The target was a protein from the fish genus Seriola containing the C-terminal domain of translation elongation factor IF5A; the sequence used may cover just one domain. The binding site lay across its beta strands and neighboring loops, mixing hydrophobic, polar and charged side chains.

Target: LCSDGIKRNNENELSSFHVIGICDGFLVLMDGKGETREDLKLPDGDLGKDIEKKLASGEEFLVTVIKAIDEEHITLIKSTSFQ

Starting antibody Fv: VH: DVQLQESGPSLVKPSQTLSLTCSVTGDSSSFLIWSWIRKFPGNRLEYMGYVDFGGGTVYNPSLKSRISITRDTSKNQYYLDLNSVTTEDTATYYCANEFGEYWGQGTLVTVSA VL: DIVLTQSPATLSVTPGNSVSLSCRASQSVGNMVHWYQQKSHESPRLLIKAASMRNSGIPSRFSGSGSGTDFTLSINSVETEDFGMYFCQQDFSSLSTFGGGTKLEIK

Structure prediction before any mutation:
């Protein structure tokens, strides 16, 4: 079950993404370059409900993704305010 | 590789506005949030606030309406303005990315008559 | 504001011995606690992110644990280069906060 050197280089990361939508139960996440990804499912439970609520209201927000080994999870929502 | 550097005056008089610039070089395009933090004499750190990729901000309530954090994406620069300073604002000021993997070297700003 | 209380304020240790530094949050912050080392005249250096994830380039003698309100930074076999200030930071709320720090000094 042990992977080689690539695992050590990229296994543990924290990243933030702008949530711009949901497509077929997957989040549409955008990075600072404007590049999107759709490979993370909407979380179950309260976190997923909060994401859906913010999207429906049109609120701008970010999520924090934690990557550990071969898994990535949404761990946190950060609301932002435009001035 | 990402590098941050703070620049601005080292001496500011009370009641004036403290203005600092954070210049970011390297591939910083994946980072969405840029923070300002200061360290007071006596080794106390204070998170001042951040600006995000869309221009949204969050500020420490203790700084209320005195603080403004802005950005110029074309220059890859991030700015701190702190109005109406007092000697209690004397500190070393840092910019950093969201999760603190990269910090500037810090700039000491002394507020003195 | 979420208050982080670090203890002890000062920790004296003989090189080669192991230590644990405590950070307690005034309310649950999940696992969103980061640990920094800061030596005199240097910028903070990220050691541990998200309670237990060692940052790139950080020696394996540093480890972090905890969740919710109680967090620990452990340094196994302290080396002379490890002396300095240690800070915890919560990044759970929209406004991040820092603990008051622990000074690690030679005994």
């Amino acid at each position: 079950l042990c992977s080689d050197g690539i695992k050590r280089n990229n296994e543990n990361e924290l990243s933030s993404f702008h949530v711009i939508g949901i497509c077929d139960g997957f989040l549409v996440l955008m990075d600072g370059k404007g590049e999107t990804r759709e490979d993370l499912k909407l979380p179950d439970g309260d976190l997923g409900k909060d994401i859906e609520k913010k999207l429906a209201s049109g609120e701008e927000f970010l999520v924090t993704v934690i990557k550990a080994i071969d898994e990535e999870h949404i761990t946190l929502i950060k609301s932002t305010s435009f001035q | 590789d990402v590098q941050l550097q703070e620049s601005g005056p080292s001496l500011v008089k009370p009641s004036q506005t403290l203005s600092l610039t954070c210049s970011v070089t390297g591939d910083s395009s994946s980072f969405l949030i840029w923070s300002w933090i200061r360290k007071f004499p006596g080794n106390r750190l204070e998170y001042m606030g951040y600006v995000d990729f869309g221009g949204g901000t969050v500020y420490n309530p203790s700084l209320k309406s005195r603080i403004s954090i802005t950005r110029d994406t074309s220059k890859n620069q991030y700015y701190l303005d702190l109005n109406s300073v007092t000697t209690e604002d004397t500190a070393t000021y840092y910019c950093a990315n969201e999760f603190g993997e990269y910090w500037g070297q810090g700039t000491l700003v002394t507020v003195s008559a | 504001d979420i208050v982080l209380t670090q203890s002890p304020a000062t920790l004296s240790v003989t090189p080669g011995n192991s230590v644990s530094l405590s950070c307690r949050a005034s309310q649950s912050v999940g696992n969103m606690v980061h640990w920094y080392q800061q030596k005199s005249h240097e910028s903070p250096r990220l050691l541990i992110k998200a309670a237990s994830m060692r940052n790139s380039g950080i020696p394996s003698r540093f480890s972090g644990s905890g969740s919710g309100t109680d967090f620990t930074l452990s340094i196994n076999s302290v080396e002379t280069e490890d002396f300095g200030m240690y800070f915890c930071q919560q990044d759970f709320s929209s406004l991040s906060t820092f603990g008051g720090g622990t000074k690690l000094e030679i005994k």

HC and LC mark the binder's heavy and light chains, each numbered sequentially. Every structure and every verdict on binding came from a computational model, and none was measured.

## Variant 1

HC L32I with LC S94E versus the starting design: a tie in predicted binding. HC Ile32 kept the leucine's contacts with target Ser16, Phe17 and Asp31, exchanging Gly32 for His18 and Leu62. LC Glu94 gained a hydrogen bond to the target Ser79 backbone, but HC Asp52 lost one to target Thr80. Gains and losses may have canceled, and neither replacement was kept.

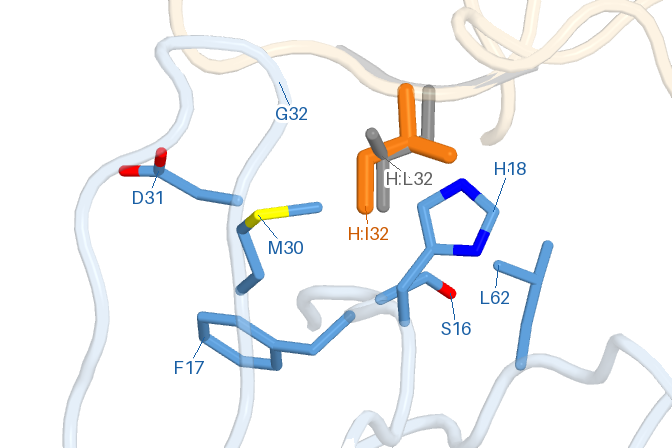
HC L32I near target Ser16, Phe17 and His18, with the old side chain gray, the new one orange and target residues blue. Dashes in these pictures mark polar contacts in a single prediction; the description keeps to bonds found in a majority of the models.

## Variant 2

The predicted effect of HC F53A on binding was favorable. In CDR-H2, phenylalanine had rested against target His18. Alanine met target Gly32 instead, while HC Asp52 switched its hydrogen bond from target Thr80 to His18 and HC Ser30 bonded backbone to backbone with target Gly32. Removing the ring probably let the loops settle, outweighing a lost salt bridge between HC Glu98 and target Lys78. This became the running best.

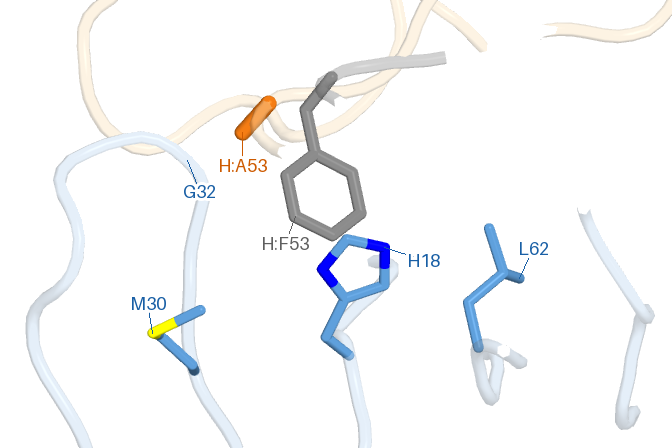
HC F53A with target His18, Met30, Gly32 and Leu62.

## Variant 3

Next came HC F31N with LC S56T, predicted to do nothing to binding. HC residue 31 only grazed target Gly32 either way, and LC Thr56 added just a glancing contact with target Glu11. Neither was kept.

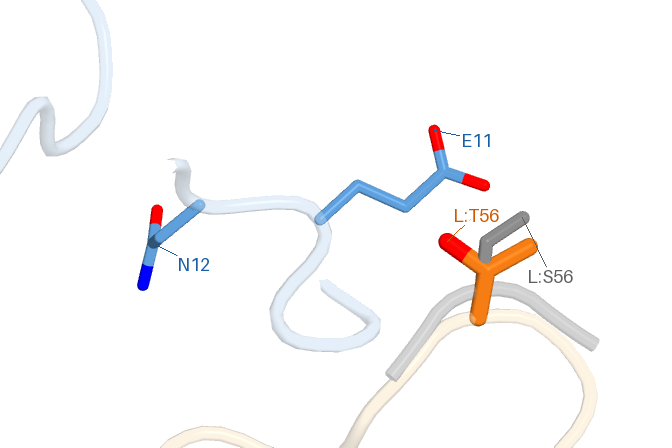
LC S56T with target Glu11 and Asn12.

## Variant 4

HC G55S with HC T57H versus the running best: a tie in computed binding. HC residue 55 still only brushed target Phe82. HC His57 kept the backbone bond to target Ser81, added hydrogen bonds to the Ser81 and Gln83 backbones, and lay against Phe82 and Gln83. These extra contacts, at the target's possibly mobile tail, brought no advantage, and the pair was dropped.

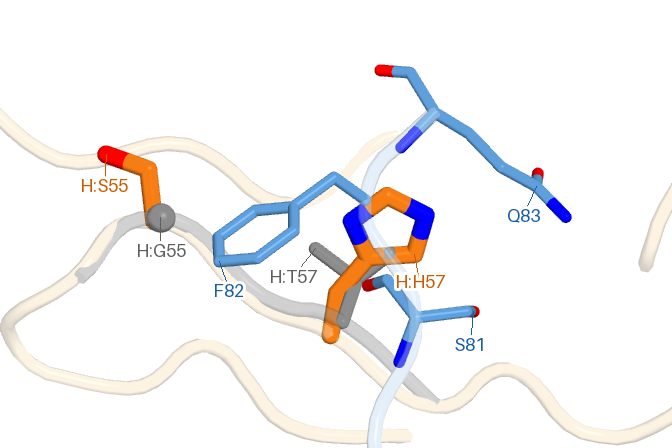
HC T57H and G55S with target Ser81, Phe82 and Gln83.

## Variant 5

The modelled effect of LC F92Y on binding was neutral. Either CDR-L3 ring leaned on target Leu76, and the added hydroxyl found no evident partner. The running best stood.

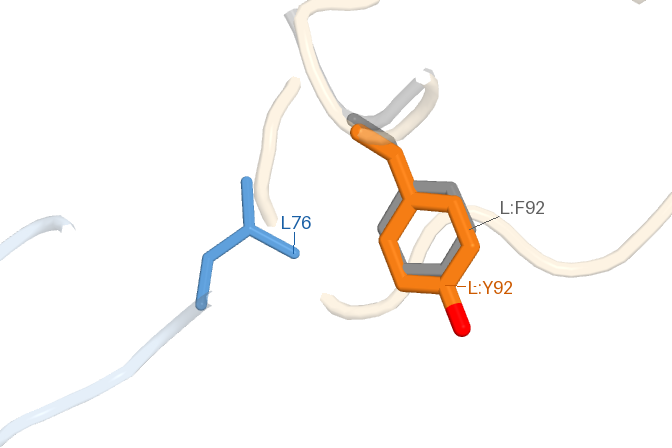
LC F92Y with target Leu76.

## Variant 6

For HC S30G with LC F92Y, the prediction was enhanced binding. HC Gly30 gave up serine's contact with target Asp31 but retained the backbone bond to Gly32. Nearby in CDR-H1, HC Asp27 and Ser28 gained backbone hydrogen bonds to target Lys33, and HC Ser29 bonded to target Asn12. LC Tyr92 stayed against target Leu76. Because F92Y alone had been neutral, glycine probably drove the gain, perhaps by letting the loop bend more freely. Both were carried forward.

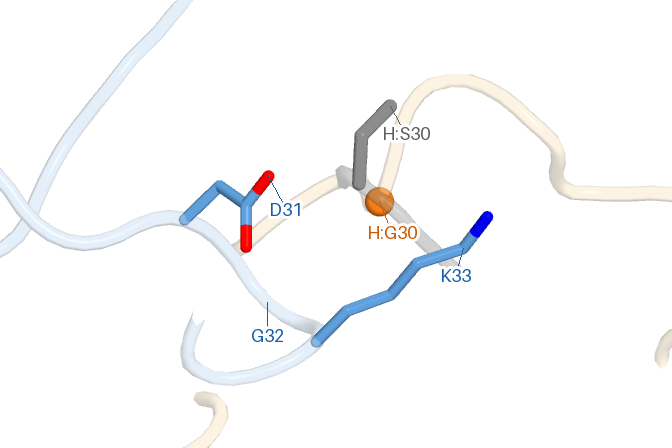
HC S30G with target Asp31, Gly32 and Lys33.

## Variant 7

HC F31H with LC M32H versus the running best: predicted binding favored the running best. HC His31 lost phenylalanine's packing against target Asn12, while LC His32 kept target Leu76 and added Thr75. The hydrogen bond from HC Ser29 to target Asn12 disappeared, as did the salt bridge from LC Asp91 to target Lys78. Either replacement could have been responsible, and both were dropped.

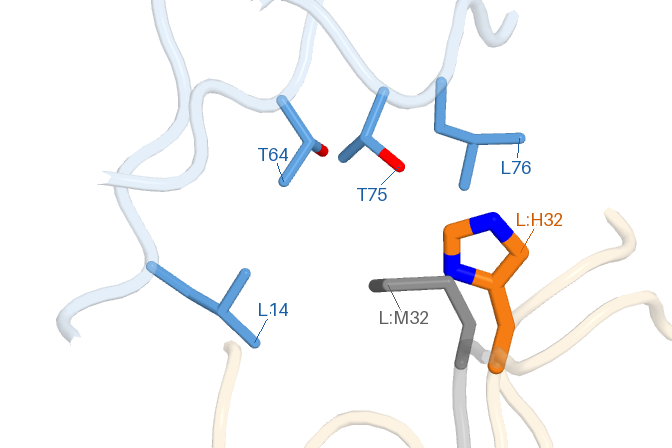
LC M32H with target Leu14, Thr75 and Leu76.

## Variant 8

The computed effect of HC L32V with HC Y50W on binding was favorable. The shorter HC Val32 traded target Phe17 for Asp31 while holding Ser16, His18 and Leu62. HC Trp50 kept tyrosine's contact with target Thr80 and also reached Leu62. A broader ring and a compact valine may have fitted this partly hydrophobic surface better, despite some lost hydrogen bonds. Both were kept, their separate contributions unknown.

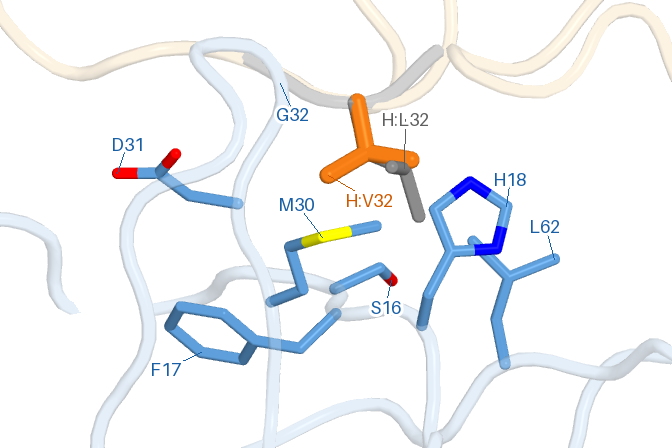
HC L32V with target Ser16, His18, Asp31 and Leu62.

## Variant 9

HC D27V with HC S28T was predicted to reduce binding. HC Val27 lost aspartate's faint contact with target Lys33, whereas HC Thr28 preserved the backbone bond to it. Removing a negative charge near that lysine may have hurt, though the contacts changed too little to say. Neither was kept.

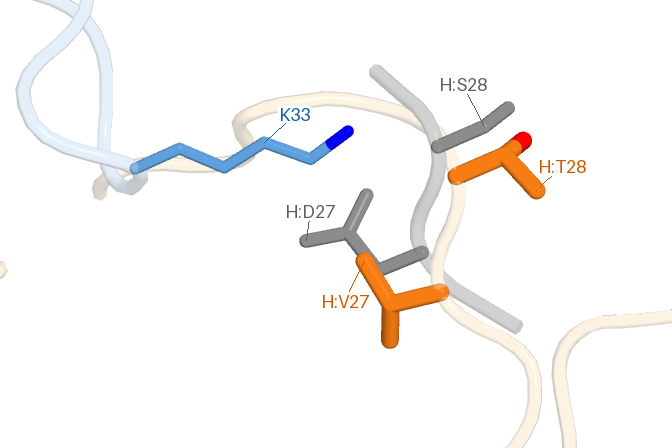
HC S28T and D27V with target Lys33.

## Variant 10

HC S28Y with LC R54N versus the running best: advantage to the running best in modelled binding. HC Tyr28 lost serine's backbone bond to target Lys33, perhaps because the ring displaced the loop. LC Asn54 lost arginine's light contact with target Glu13, and the salt bridge from LC Lys49 to that glutamate broke too. The pair was discarded.

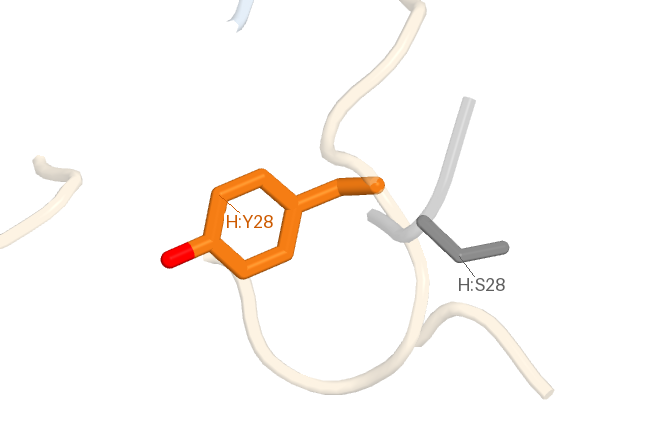
HC S28Y, with the old binder laid onto the new pose and no target residue close enough to draw.

## Variant 11

The predicted effect of HC F31D with HC A53F on binding was strongly detrimental. HC Asp31 lost a faint contact with target Asn12. The restored HC Phe53 pressed on target His18, Met30, Asp31 and Gly32, while HC Asp52 came away from target His18 and Leu62. Together with variant 2, this suggested crowding by the ring, although F31D may have contributed. Neither was kept.

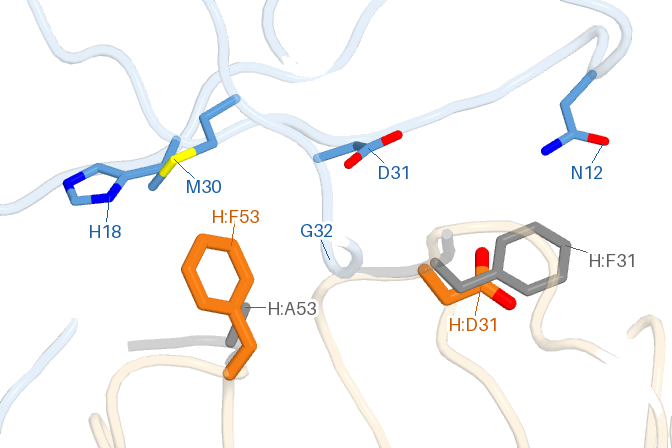
HC A53F and F31D with target Asn12, His18, Met30, Asp31 and Gly32.

## Variant 12

For HC F31R alone, the prediction was reduced binding. Phenylalanine had skimmed target Asn12 and Gly32, and arginine reached only Gly32. HC Ser29 lost its bond to target Asn12, and LC Lys49 its salt bridge to target Glu13. The ring may have supported the Asn12 bond, which had not yet formed when asparagine was tolerated in variant 3. The running best stood.

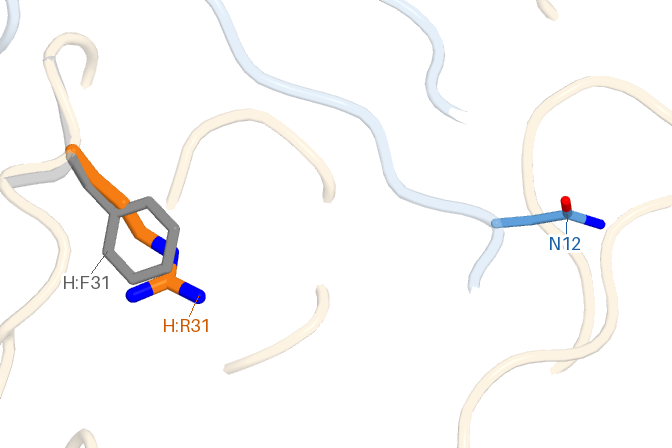
HC F31R with target Asn12.

## Variant 13

HC G56N with LC D91L versus the running best: advantage to the variant in predicted binding. Where glycine had hardly met target Thr80, HC Asn56 packed against it and hydrogen-bonded to target Glu60, a natural partner for an amide. LC Leu91 surrendered the salt bridge to target Lys78 and only brushed Leu76. Meanwhile, HC Trp50 shifted from target Leu62 to Lys78, and HC Val58 and Pro61 closed on target Phe82. The new contacts apparently outweighed the losses, and both replacements were carried forward.

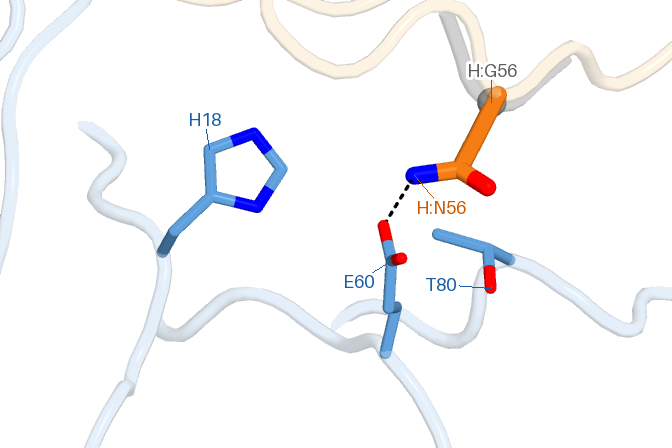
HC G56N with target His18, Glu60 and Thr80.

## Variant 14

The modelled effect of HC F31R with HC V58A on binding was detrimental. HC residue 31 kept its marginal contacts. Valine had covered target Thr80 and Phe82, but HC Ala58 merely grazed target Ser79 and Ser81. HC Pro61, LC Ser94 and LC Leu95 also left target Phe82, suggesting a loosened cluster around that ring. Both replacements were dropped.

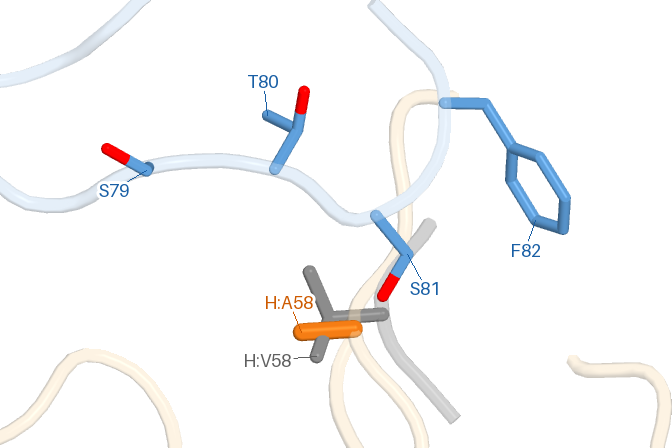
HC V58A with target Ser79, Thr80, Ser81 and Phe82.

## Variant 15

HC G54M with HC V58A was predicted to reduce binding. HC Met54 lay against target His18, which glycine had scarcely reached, but HC Ala58 again lost target Thr80 and Phe82. Hydrogen bonds from HC Ser28 to target Lys33 and from HC Ser29 to target Asn12 also vanished. Neither replacement was kept.

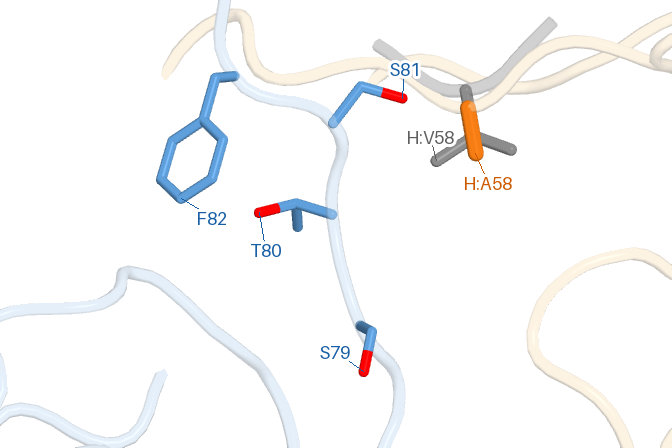
HC V58A beside target residues Ser79 through Phe82.

## Variant 16

HC V58A alone versus the running best: computed binding favored the running best. Alanine still touched target Phe82 but lost Thr80, and HC Pro61 and LC Leu95 parted from target Phe82. Valine's branched side chain probably held this hydrophobic cluster together, and it stayed.

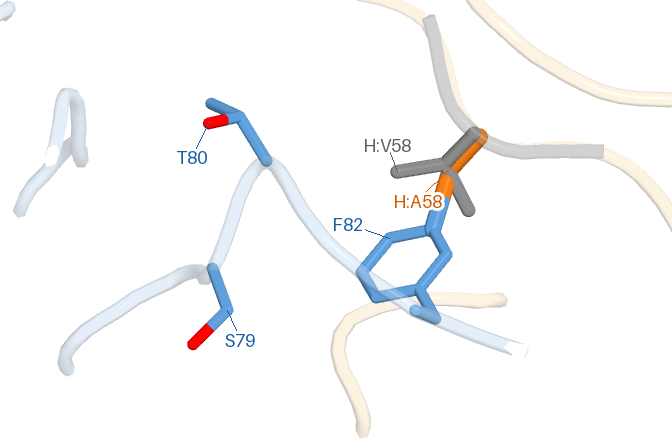
HC V58A with target Ser79, Thr80 and Phe82.

## The overall best

Variant 13 was the overall best, with predicted binding far better than the start. It carried HC S30G, L32V, Y50W, F53A and G56N, plus LC D91L and F92Y.

Final design: VH: DVQLQESGPSLVKPSQTLSLTCSVTGDSSGFVIWSWIRKFPGNRLEYMGWVDAGGNTVYNPSLKSRISITRDTSKNQYYLDLNSVTTEDTATYYCANEFGEYWGQGTLVTVSA VL: DIVLTQSPATLSVTPGNSVSLSCRASQSVGNMVHWYQQKSHESPRLLIKAASMRNSGIPSRFSGSGSGTDFTLSINSVETEDFGMYFCQQLYSSLSTFGGGTKLEIK

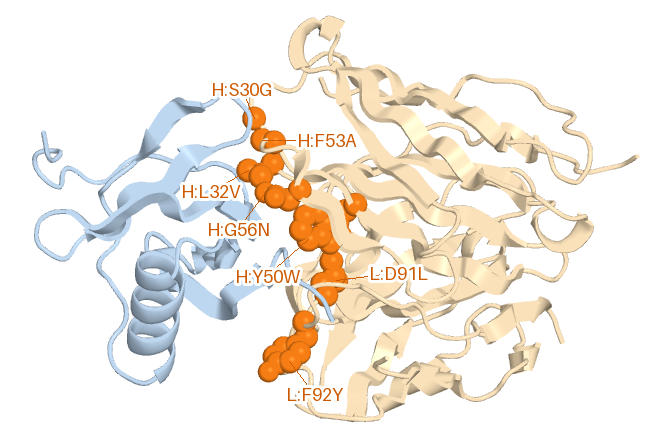
The final complex, with the target pale blue, the binder pale orange and side chains that differ from the start as orange spheres.

Across the target's strands, the predictions favored hydrophobic packing with well-placed polar partners. HC Phe99 covered target Leu14, Ser15 and Thr64, and LC Met32 met target Leu14 and Leu76. HC Glu98 paired with target Lys78, and LC Lys49 with target Glu13. Compact HC Val32 near target Leu62 and aromatic HC Trp50 over target Thr80 were favored as a pair, as were HC Asn56 facing target Glu60 and LC Leu91.

Beside the target's Gly32 and Lys33 loop, the predictions favored small residues, glycine at HC 30 and alanine at HC 53, with backbone hydrogen bonds from CDR-H1. Against target Phe82 they favored a branched hydrophobic side chain at HC 58. They argued against a bulky ring at HC 53, arginine in place of HC Phe31, alanine at HC 58 and, less certainly, replacing HC Asp27 and Ser28.